# Nanobody design against a Bacillota CBS domain protein

The target is a CBS domain-containing protein from Bacillota, possibly one domain of a longer chain. The site combines helical surface with neighbouring loops and mixes charged and hydrophobic side chains.

Target sequence: MSLYLDKGVGILHDRLVKEVMVPINVYPVINKNATIGEAINVLKKTFKILPNNVLTGYRSIIVLDDNKEIVGILTIRSLLKAIEMEAHNEKTLSTIASWALFFTKSKMDKHLNIQVKDIMRSLEIAYVYENETITTAVHTILTKQVNSLPVIEKPAVTELTMGEYPLENNKVIGIIRAIDIFNIIGDVLEVDDKVITFPVKMSKKPF

Starting nanobody: EVQLVESGGGVVQPGGSLRLSCVASRIIYGLGRMAWYRQTPGNQRDWLATITSGGTTRYADSVKGRFTVSRDNAKNTVYLQMNSLRPEDTALYYCRDYFRDYWGQGTLVTVSS

Co-folded model of the target and the binder:
Amino acid sequence: MSLYLDKGVGILHDRLVKEVMVPINVYPVINKNATIGEAINVLKKTFKILPNNVLTGYRSIIVLDDNKEIVGILTIRSLLKAIEMEAHNEKTLSTIASWALFFTKSKMDKHLNIQVKDIMRSLEIAYVYENETITTAVHTILTKQVNSLPVIEKPAVTELTMGEYPLENNKVIGIIRAIDIFNIIGDVLEVDDKVITFPVKMSKKPF
Amino acid sequence: EVQLVESGGGVVQPGGSLRLSCVASRIIYGLGRMAWYRQTPGNQRDWLATITSGGTTRYADSVKGRFTVSRDNAKNTVYLQMNSLRPEDTALYYCRDYFRDYWGQGTLVTVSS
């Protein structure tokens, strides 16, 4: 028992974020000036239905500026939050009535024109470096109340003109997700042979 | 709709103080890196101070020790406390959301003897 616990802690403690992250180049992208309607379409195109009728797909879009530099992350939660906020502009309506009004044809077209940059999570709000541990990533995920973090390349030391904004010297190279970390935790528990299996098949592919 | 609104400008005597505010629209998810700039007629906007989402601050040499930037993330607001004001601080003051590239309309500060 204690040997398994020590090995499990060693696996989690020794694993670097870059070893677990999803590389940035597999993610869908969108320009910061695009609409949330366009963002919804981009995410929906990644969706597919598995044999057990389970929907899978990407849960995040990478937001780019006009120079193709990454400026933020847009998530399904971000999109749902924007819809809820716009639905509640009618202060006298119930939550259900407010959502119904949002999805009326005339109102839906208006609300789908909100810009991605307004609802995106800016990079500085939550991030980790590639050479930090996954336990650091877990701590940041929990304290920042997010489910994924952009992974930043280790700072370059050769950029003399970039001095005041260290993130401007560093590229986003991936996304580390709570689900990827949880998968590693599950692998550790399966080595113990005491893991309770679910009756349904879990996806083995990153989204 | 206006995404950033500055306020708190006005007329003050040399040596006086002012506190500027920059409030973001409620649709803005959360403020990241924010900065303050100022502009005098016929000149480009000058950078004054930056604050990251985590609260790390940097200042231009011309205002270091006199100006303090701070933030209240719950209110989507950034502040600029200006002390020991001088006539050359007279300018239109702007806040900027760095990653969204939004600028406010500006608030005028006049320091007159």

Residues are numbered sequentially along each chain, without an antibody numbering scheme. All structures and outcomes here are computed predictions, not measurements.

Initially, the binder's CDR1 lies along target residues Asp118 to Ile125 and reaches Met85. CDR2 meets the target's Glu124, Glu164 and Tyr165, while CDR3 spans its Val71 and Lys117 to Glu124. Each step makes swaps in the baseline, the best design so far.

## 1. p.Arg26Ile, p.Arg100Asn

This pair gives a poorer predicted binder, and the baseline stands. In CDR1, Arg26 rests on target Met85 and hydrogen-bonds to Asn89. In CDR3, Arg100 hydrogen-bonds to the target backbone at Lys117, Asp118 and Met120. The variant has no reliable pose. Isoleucine has no polar group and asparagine lacks arginine's reach, so either swap could be responsible.

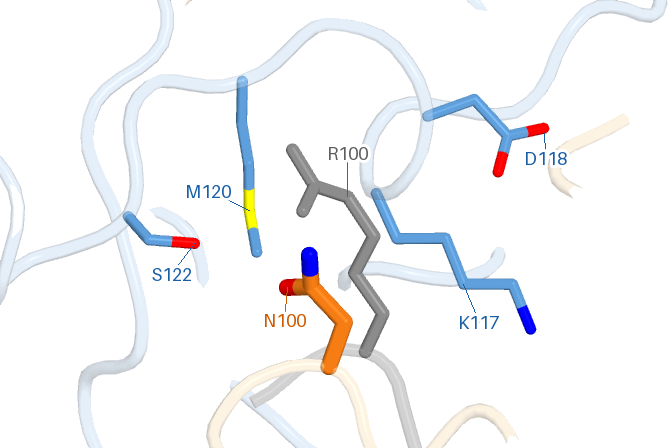
The p.Arg100Asn swap near target Lys117, Asp118 and Met120, with the old side chain gray, the new one orange and target residues blue. Here and below, any dashes link polar atoms that lie close in one sampled model; some don't hold up in repeat predictions, and the text doesn't count them.

## 2. p.Phe99His, p.Tyr102Asn

These CDR3 swaps leave predicted binding about level, and neither is kept. His99 retains phenylalanine's packing on target Val71 and Ser122 but not Glu124. Asn102 gives up tyrosine's packing on target Lys117 and Asp118 and its hydrogen bond to Asp118. CDR1 loses some contacts too. New links may compensate: binder Val2 hydrogen-bonds through its backbone to target Asp118, and binder Arg26 forms a salt bridge with target Glu86.

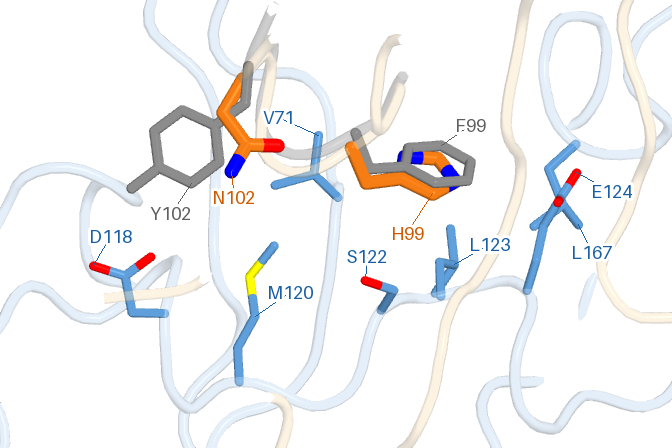
The p.Phe99His and p.Tyr102Asn swaps with target Val71, Asp118, Ser122 and Glu124.

## 3. p.Tyr29Phe, p.Gly32Ser, p.Ser53Val, p.Tyr98Ala

Together these are computed to be strongly unfavorable and are dropped. In the baseline, CDR1's Tyr29 lies against target Ile119 to Arg121 and Ile125, and CDR2's Ser53 hydrogen-bonds to the backbone of target Glu124. Binder Gly32 only grazes the target, and Tyr98 has no lasting contact. Valine cannot make serine's side-chain bond, which may matter, but with four swaps and no dependable pose the cause stays open.

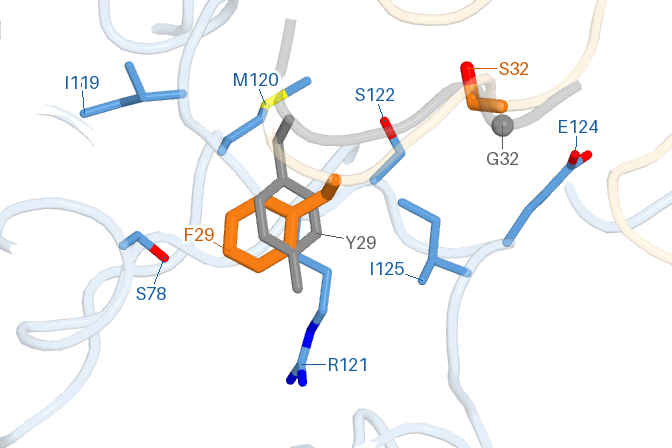
The p.Tyr29Phe and p.Gly32Ser swaps beside target Ile119 to Ser122, Glu124 and Ile125.

## 4. p.Ile28Leu, p.Thr50Leu, p.Ser53Thr, p.Arg58Gly

The result is a better predicted binder and becomes the baseline. The pose shifts, and CDR1 position 28 moves from target Asp118 to Met85 and Ile119, more natural partners for a hydrocarbon side chain. In CDR2, position 50 trades target Tyr165 for Leu167. Thr53 still packs on target Glu124, without serine's hydrogen bond, and Gly58 gives up arginine's contact with Glu164.

Binder Tyr29 exchanges a backbone bond with target Asp118 for a hydrogen bond to Ser78. Binder Val2 picks up target Asp118, while Arg26 leaves target Met85 and Asn89. Better hydrophobic matching is a plausible explanation, though no single swap can be credited.

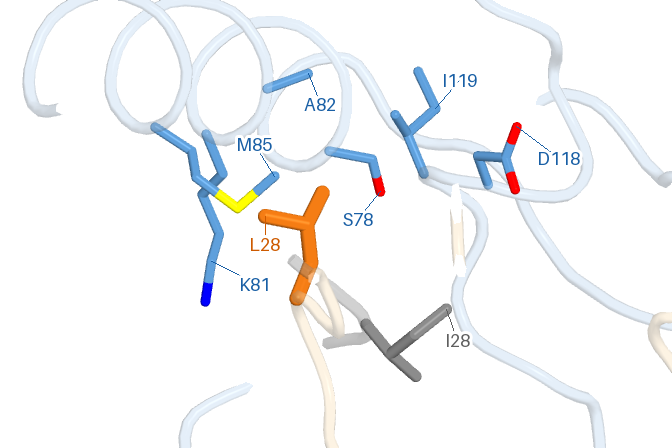
The p.Ile28Leu swap near target Met85, Asp118 and Ile119, with the old binder laid onto the new pose.

## 5. p.Tyr29Trp, p.Tyr59His

The pair is predicted to be harmless but no real help, so the baseline stays. Trp29 replaces tyrosine's hydrogen bond to target Ser78 with one to the Ile119 backbone, and packs on Arg77, Ser78, Lys81 and Arg121. This spot seems to accept another aromatic ring that can donate a hydrogen bond. In CDR2, His59 loses only a faint contact with target Gly163.

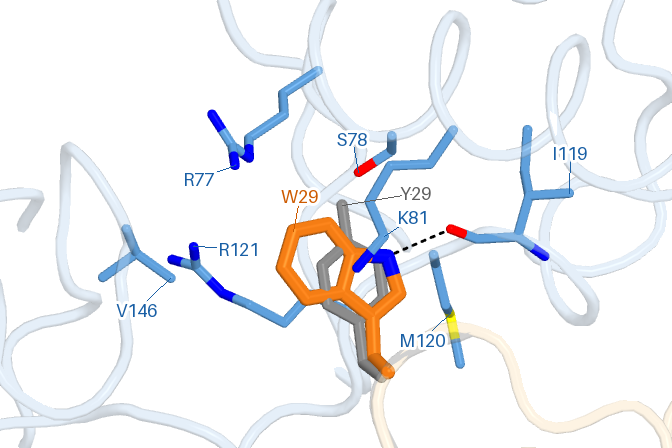
The p.Tyr29Trp swap among target Arg77, Ser78, Lys81, Ile119 and Arg121.

## 6. p.Arg33Ser, p.Tyr59Asp

This variant is a much poorer predicted binder and is discarded. CDR1's Arg33 forms a salt bridge with target Glu124, which short, neutral serine cannot replace. Asp59 puts a negative charge near target Gly163, next to acidic Glu164. No convincing pose emerges, and both changes could worsen the charge match.

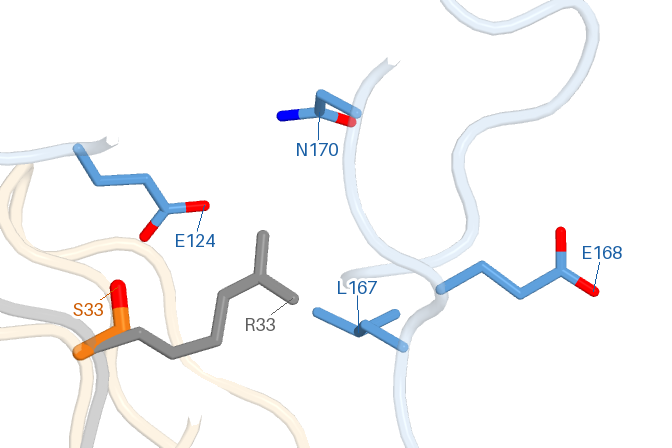
The p.Arg33Ser swap near target Glu124 and Glu168, with the variant laid onto the earlier pose.

## 7. p.Arg26Met, p.Leu28Trp

These CDR1 swaps are predicted to be very harmful and are not kept. Methionine removes the charge behind Arg26's salt bridge with target Glu86. Tryptophan brings far more bulk to where Leu28 fits against target Met85 and Ile119. Crowding is possible, but the model finds no trustworthy pose to show it.

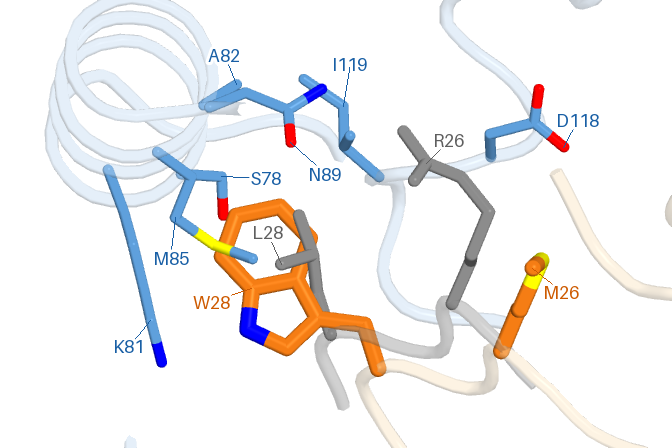
The p.Leu28Trp and p.Arg26Met swaps by target Met85, Asn89 and Ile119.

## 8. p.Leu28Val, p.Gly30Ile, p.Arg33Leu, p.Tyr59Leu

The set is computed to be unfavorable, leaving the baseline unchanged. The nanobody docks differently. Leu33, unable to form arginine's salt bridge with target Glu124, lands on Met85, Ile114 and Asp118. Binder Val28 leaves target Met85 and Ile119 and, like Ile30, merely brushes Glu124, while binder Leu59 has no stable partner. Losing the charge pair may help unseat the original pose.

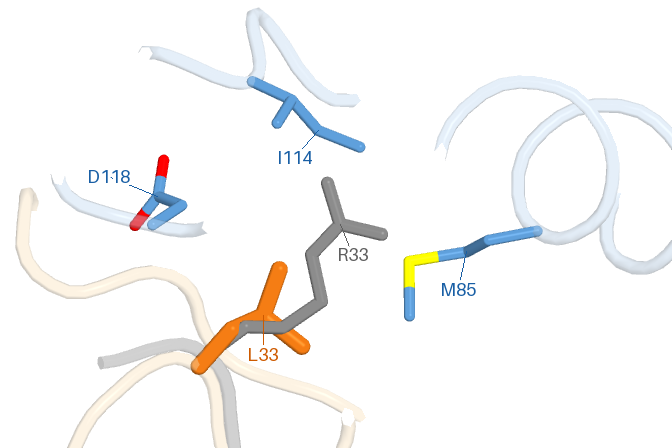
The p.Arg33Leu swap with target Met85, Ile114 and Asp118, the old binder laid onto the new pose.

## 9. p.Thr52Lys, p.Tyr98Trp

Both swaps enter the baseline, as the pair is predicted to be helpful. In CDR2, Lys52 keeps threonine's packing on target Glu124 and adds a salt bridge to Glu168. A long, positive side chain suits this acidic patch. In CDR3, Tyr98 only skims target Glu168 and Asn169, and Trp98 has no persistent contact here. Lysine is the likelier contributor, although it is not tested alone.

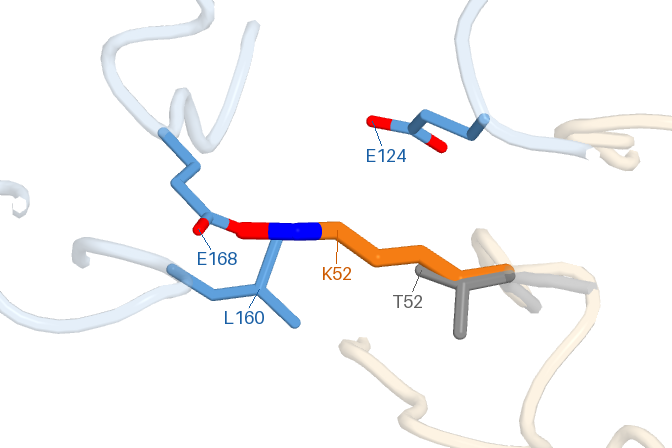
The p.Thr52Lys swap with target Glu124, Leu160 and Glu168.

## 10. p.Thr56Arg, p.Arg100Trp

A far poorer predicted binder results, and the baseline holds. CDR2's Thr56 has no regular target contact to lose, whereas Arg100 packs on target Lys117 and hydrogen-bonds to its backbone. The variant cannot be placed with confidence. A rigid indole seems a poor substitute for arginine's flexible reach, though Arg56 may also contribute.

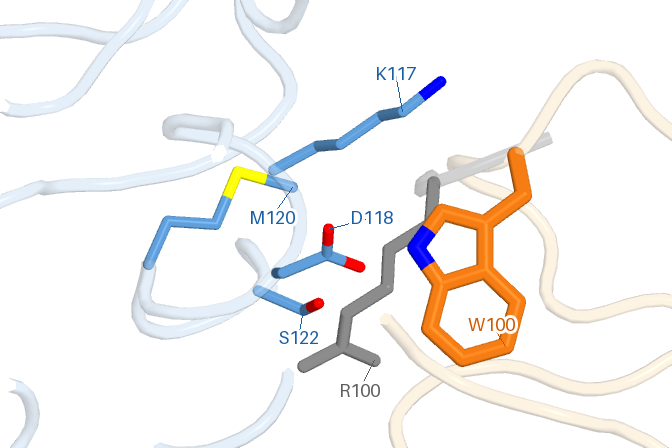
The p.Arg100Trp swap near target Lys117, Asp118 and Met120, with the variant laid onto the earlier pose.

## 11. p.Tyr29Trp, p.Arg100Trp

This combination is computed to be highly unfavorable and is set aside. It alters the binder's hydrogen bonds to target Ser78 and Lys117, and yields no reliable pose. Since Trp29 is tolerated on an earlier baseline in step 5, suspicion falls mainly on Trp100, shared with step 10.

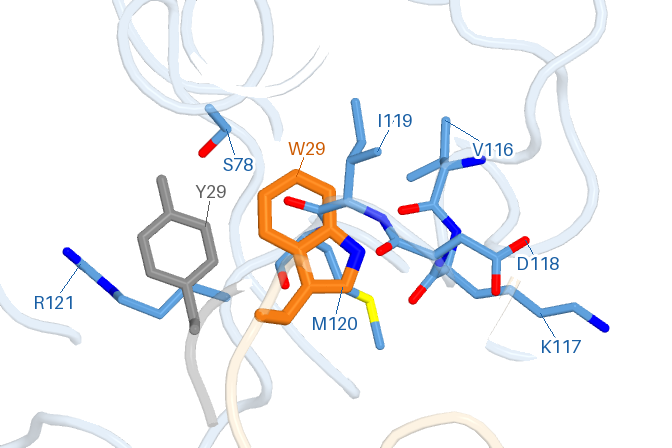
The p.Tyr29Trp swap near target Ser78 and Ile119 to Arg121, with the variant laid onto the earlier pose.

## 12. p.Arg33Lys, p.Arg100Tyr

The two swaps are predicted to be severely harmful, and both arginines stay. Lys33 preserves the charge facing target Glu124, but is shorter and lacks arginine's forked bonding group. Tyr100 places another aromatic ring where arginine reaches the backbone of target Lys117. The pose is unresolved, and the second swap prevents any verdict on lysine alone.

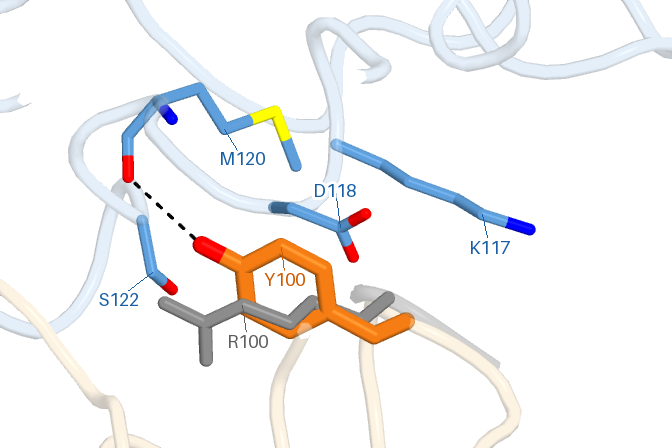
The p.Arg100Tyr swap beside target Lys117, Asp118, Met120 and Ser122.

## 13. p.Thr53Asp, p.Asp101Gln

This design is a poorer predicted binder and is not carried forward. Thr53 lightly touches target Glu124 and Ile125, whereas Asp53 forms a salt bridge with Lys144. In CDR3, Gln101 turns a marginal contact with target Lys32 into packing and hydrogen-bonds to Asp65. These added contacts do not explain the decline, though an acid near target Glu124 may carry a cost.

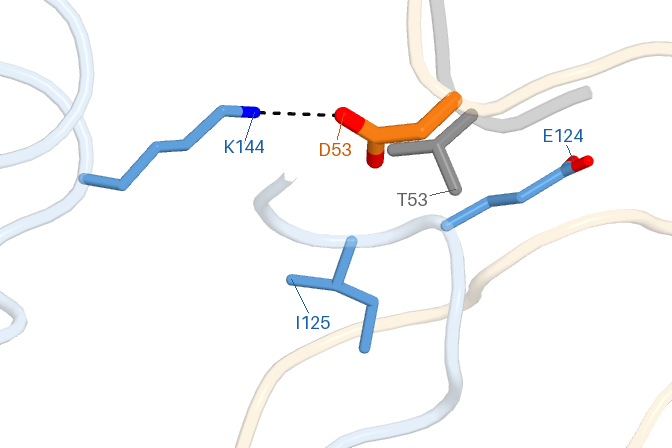
The p.Thr53Asp swap with target Glu124, Ile125 and Lys144.

## 14. p.Gly32Ser, p.Gly54Asp

The pair is computed to be favorable and forms the new baseline. Where CDR1's Gly32 hardly reaches target Ile125, Ser32 packs on it and hydrogen-bonds to the Leu123 backbone. CDR2's Asp54 gains only a light touch on target Tyr127. Binder Arg33 loses packing on target Glu124 but keeps the salt bridge. Serine's small hydroxyl plausibly drives the gain, which suggests that the loss in step 3 owes more to the accompanying swaps or the earlier pose.

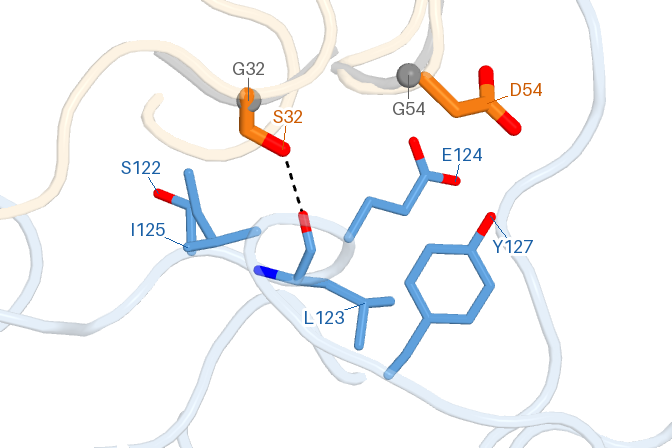
The p.Gly32Ser and p.Gly54Asp swaps along target Leu123, Glu124, Ile125 and Tyr127.

## 15. p.Asp54Gly, p.Phe99Val

These swaps are predicted to be very harmful and are rejected. Phe99 covers target Val71 and Ser122 to Glu124, a span valine is probably too small to fill. No credible pose remains. Gly54 simply restores the residue of earlier baselines, so the lost ring is the likelier cause, consistent with histidine being tolerated in step 2.

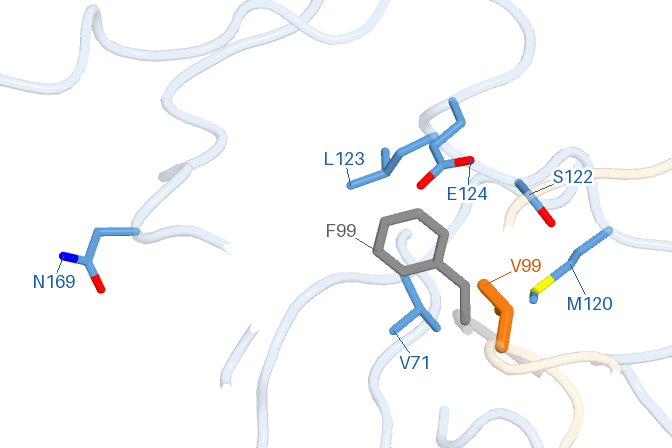
The p.Phe99Val swap near target Val71, Ser122, Leu123 and Glu124.

## 16. p.Leu28Gln, p.Tyr29Phe, p.Arg33Leu, p.Arg100His

The variant is a much poorer predicted binder, and the baseline remains. In a different pose, Gln28 sits on target Ile125 instead of Ala82, Met85 and Ile119. Phe29 lacks the hydroxyl that bonds to target Ser78 and has no lasting contact. Leu33 and His100 only graze target Asp118 and Lys81 respectively, giving up the arginines' bonds to Glu124, Glu168 and Lys117. Several likely anchors go at once, so their effects cannot be separated.

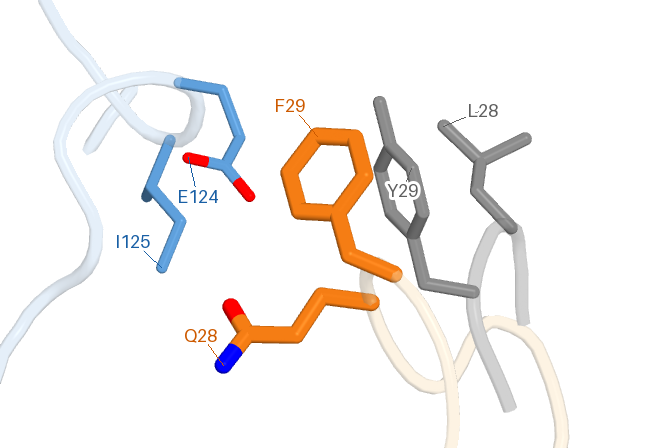
The p.Tyr29Phe and p.Leu28Gln swaps near target Glu124 and Ile125, with the old binder laid onto the new pose.

## The resulting design

The best design comes from step 14 and carries the swaps of steps 4, 9 and 14. It is a far better predicted binder than the start, with a confidently modelled interface.

Final nanobody: EVQLVESGGGVVQPGGSLRLSCVASRILYGLSRMAWYRQTPGNQRDWLALIKTDGTTGYADSVKGRFTVSRDNAKNTVYLQMNSLRPEDTALYYCRDWFRDYWGQGTLVTVSS

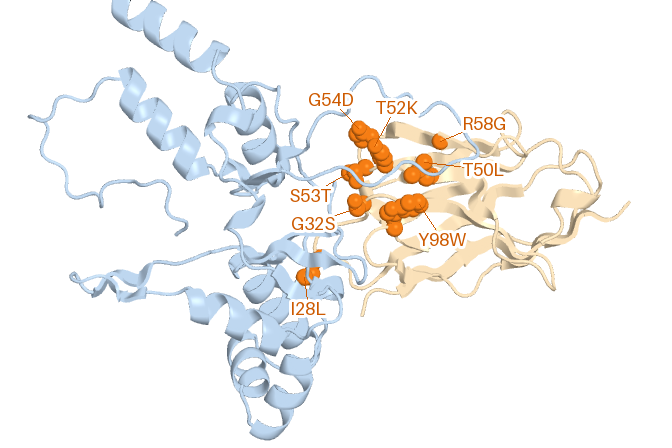
The final complex, with the target pale blue, the binder pale orange and side chains that differ from the start as orange spheres.

## What the target wants

Because swaps come in groups, preferences at single positions are inferences. In CDR1, the predictions favor leucine at 28 against target Ala82, Met85 and Ile119, and an aromatic hydrogen-bond donor at 29 beside target Ser78. They also favor serine at 32 for the target's Leu123 backbone and arginine at 33 for its Glu124.

In CDR2, the favored design has Leu50 on target Leu167, Lys52 against target Glu124, and Thr53 hydrogen-bonded to that residue's backbone. In CDR3, the predictions favor a ring at 99 over target Val71 and Ser122, and arginine at 100 for the target's Lys117 backbone. Binder Trp98 ends up bonded to target Asn169 and Tyr102 to target Asp118, though Tyr102 appears replaceable.

The predictions argue against replacing binder Arg33 or Arg100, since every variant that does so fares worse. They also disfavor designs with tryptophan or glutamine at 28, phenylalanine at 29, aspartate at 53 or valine at 99. Like charges remain close between framework Glu1 and target Asp118, and between framework Asp61 and target Glu164, but relieving them is untested.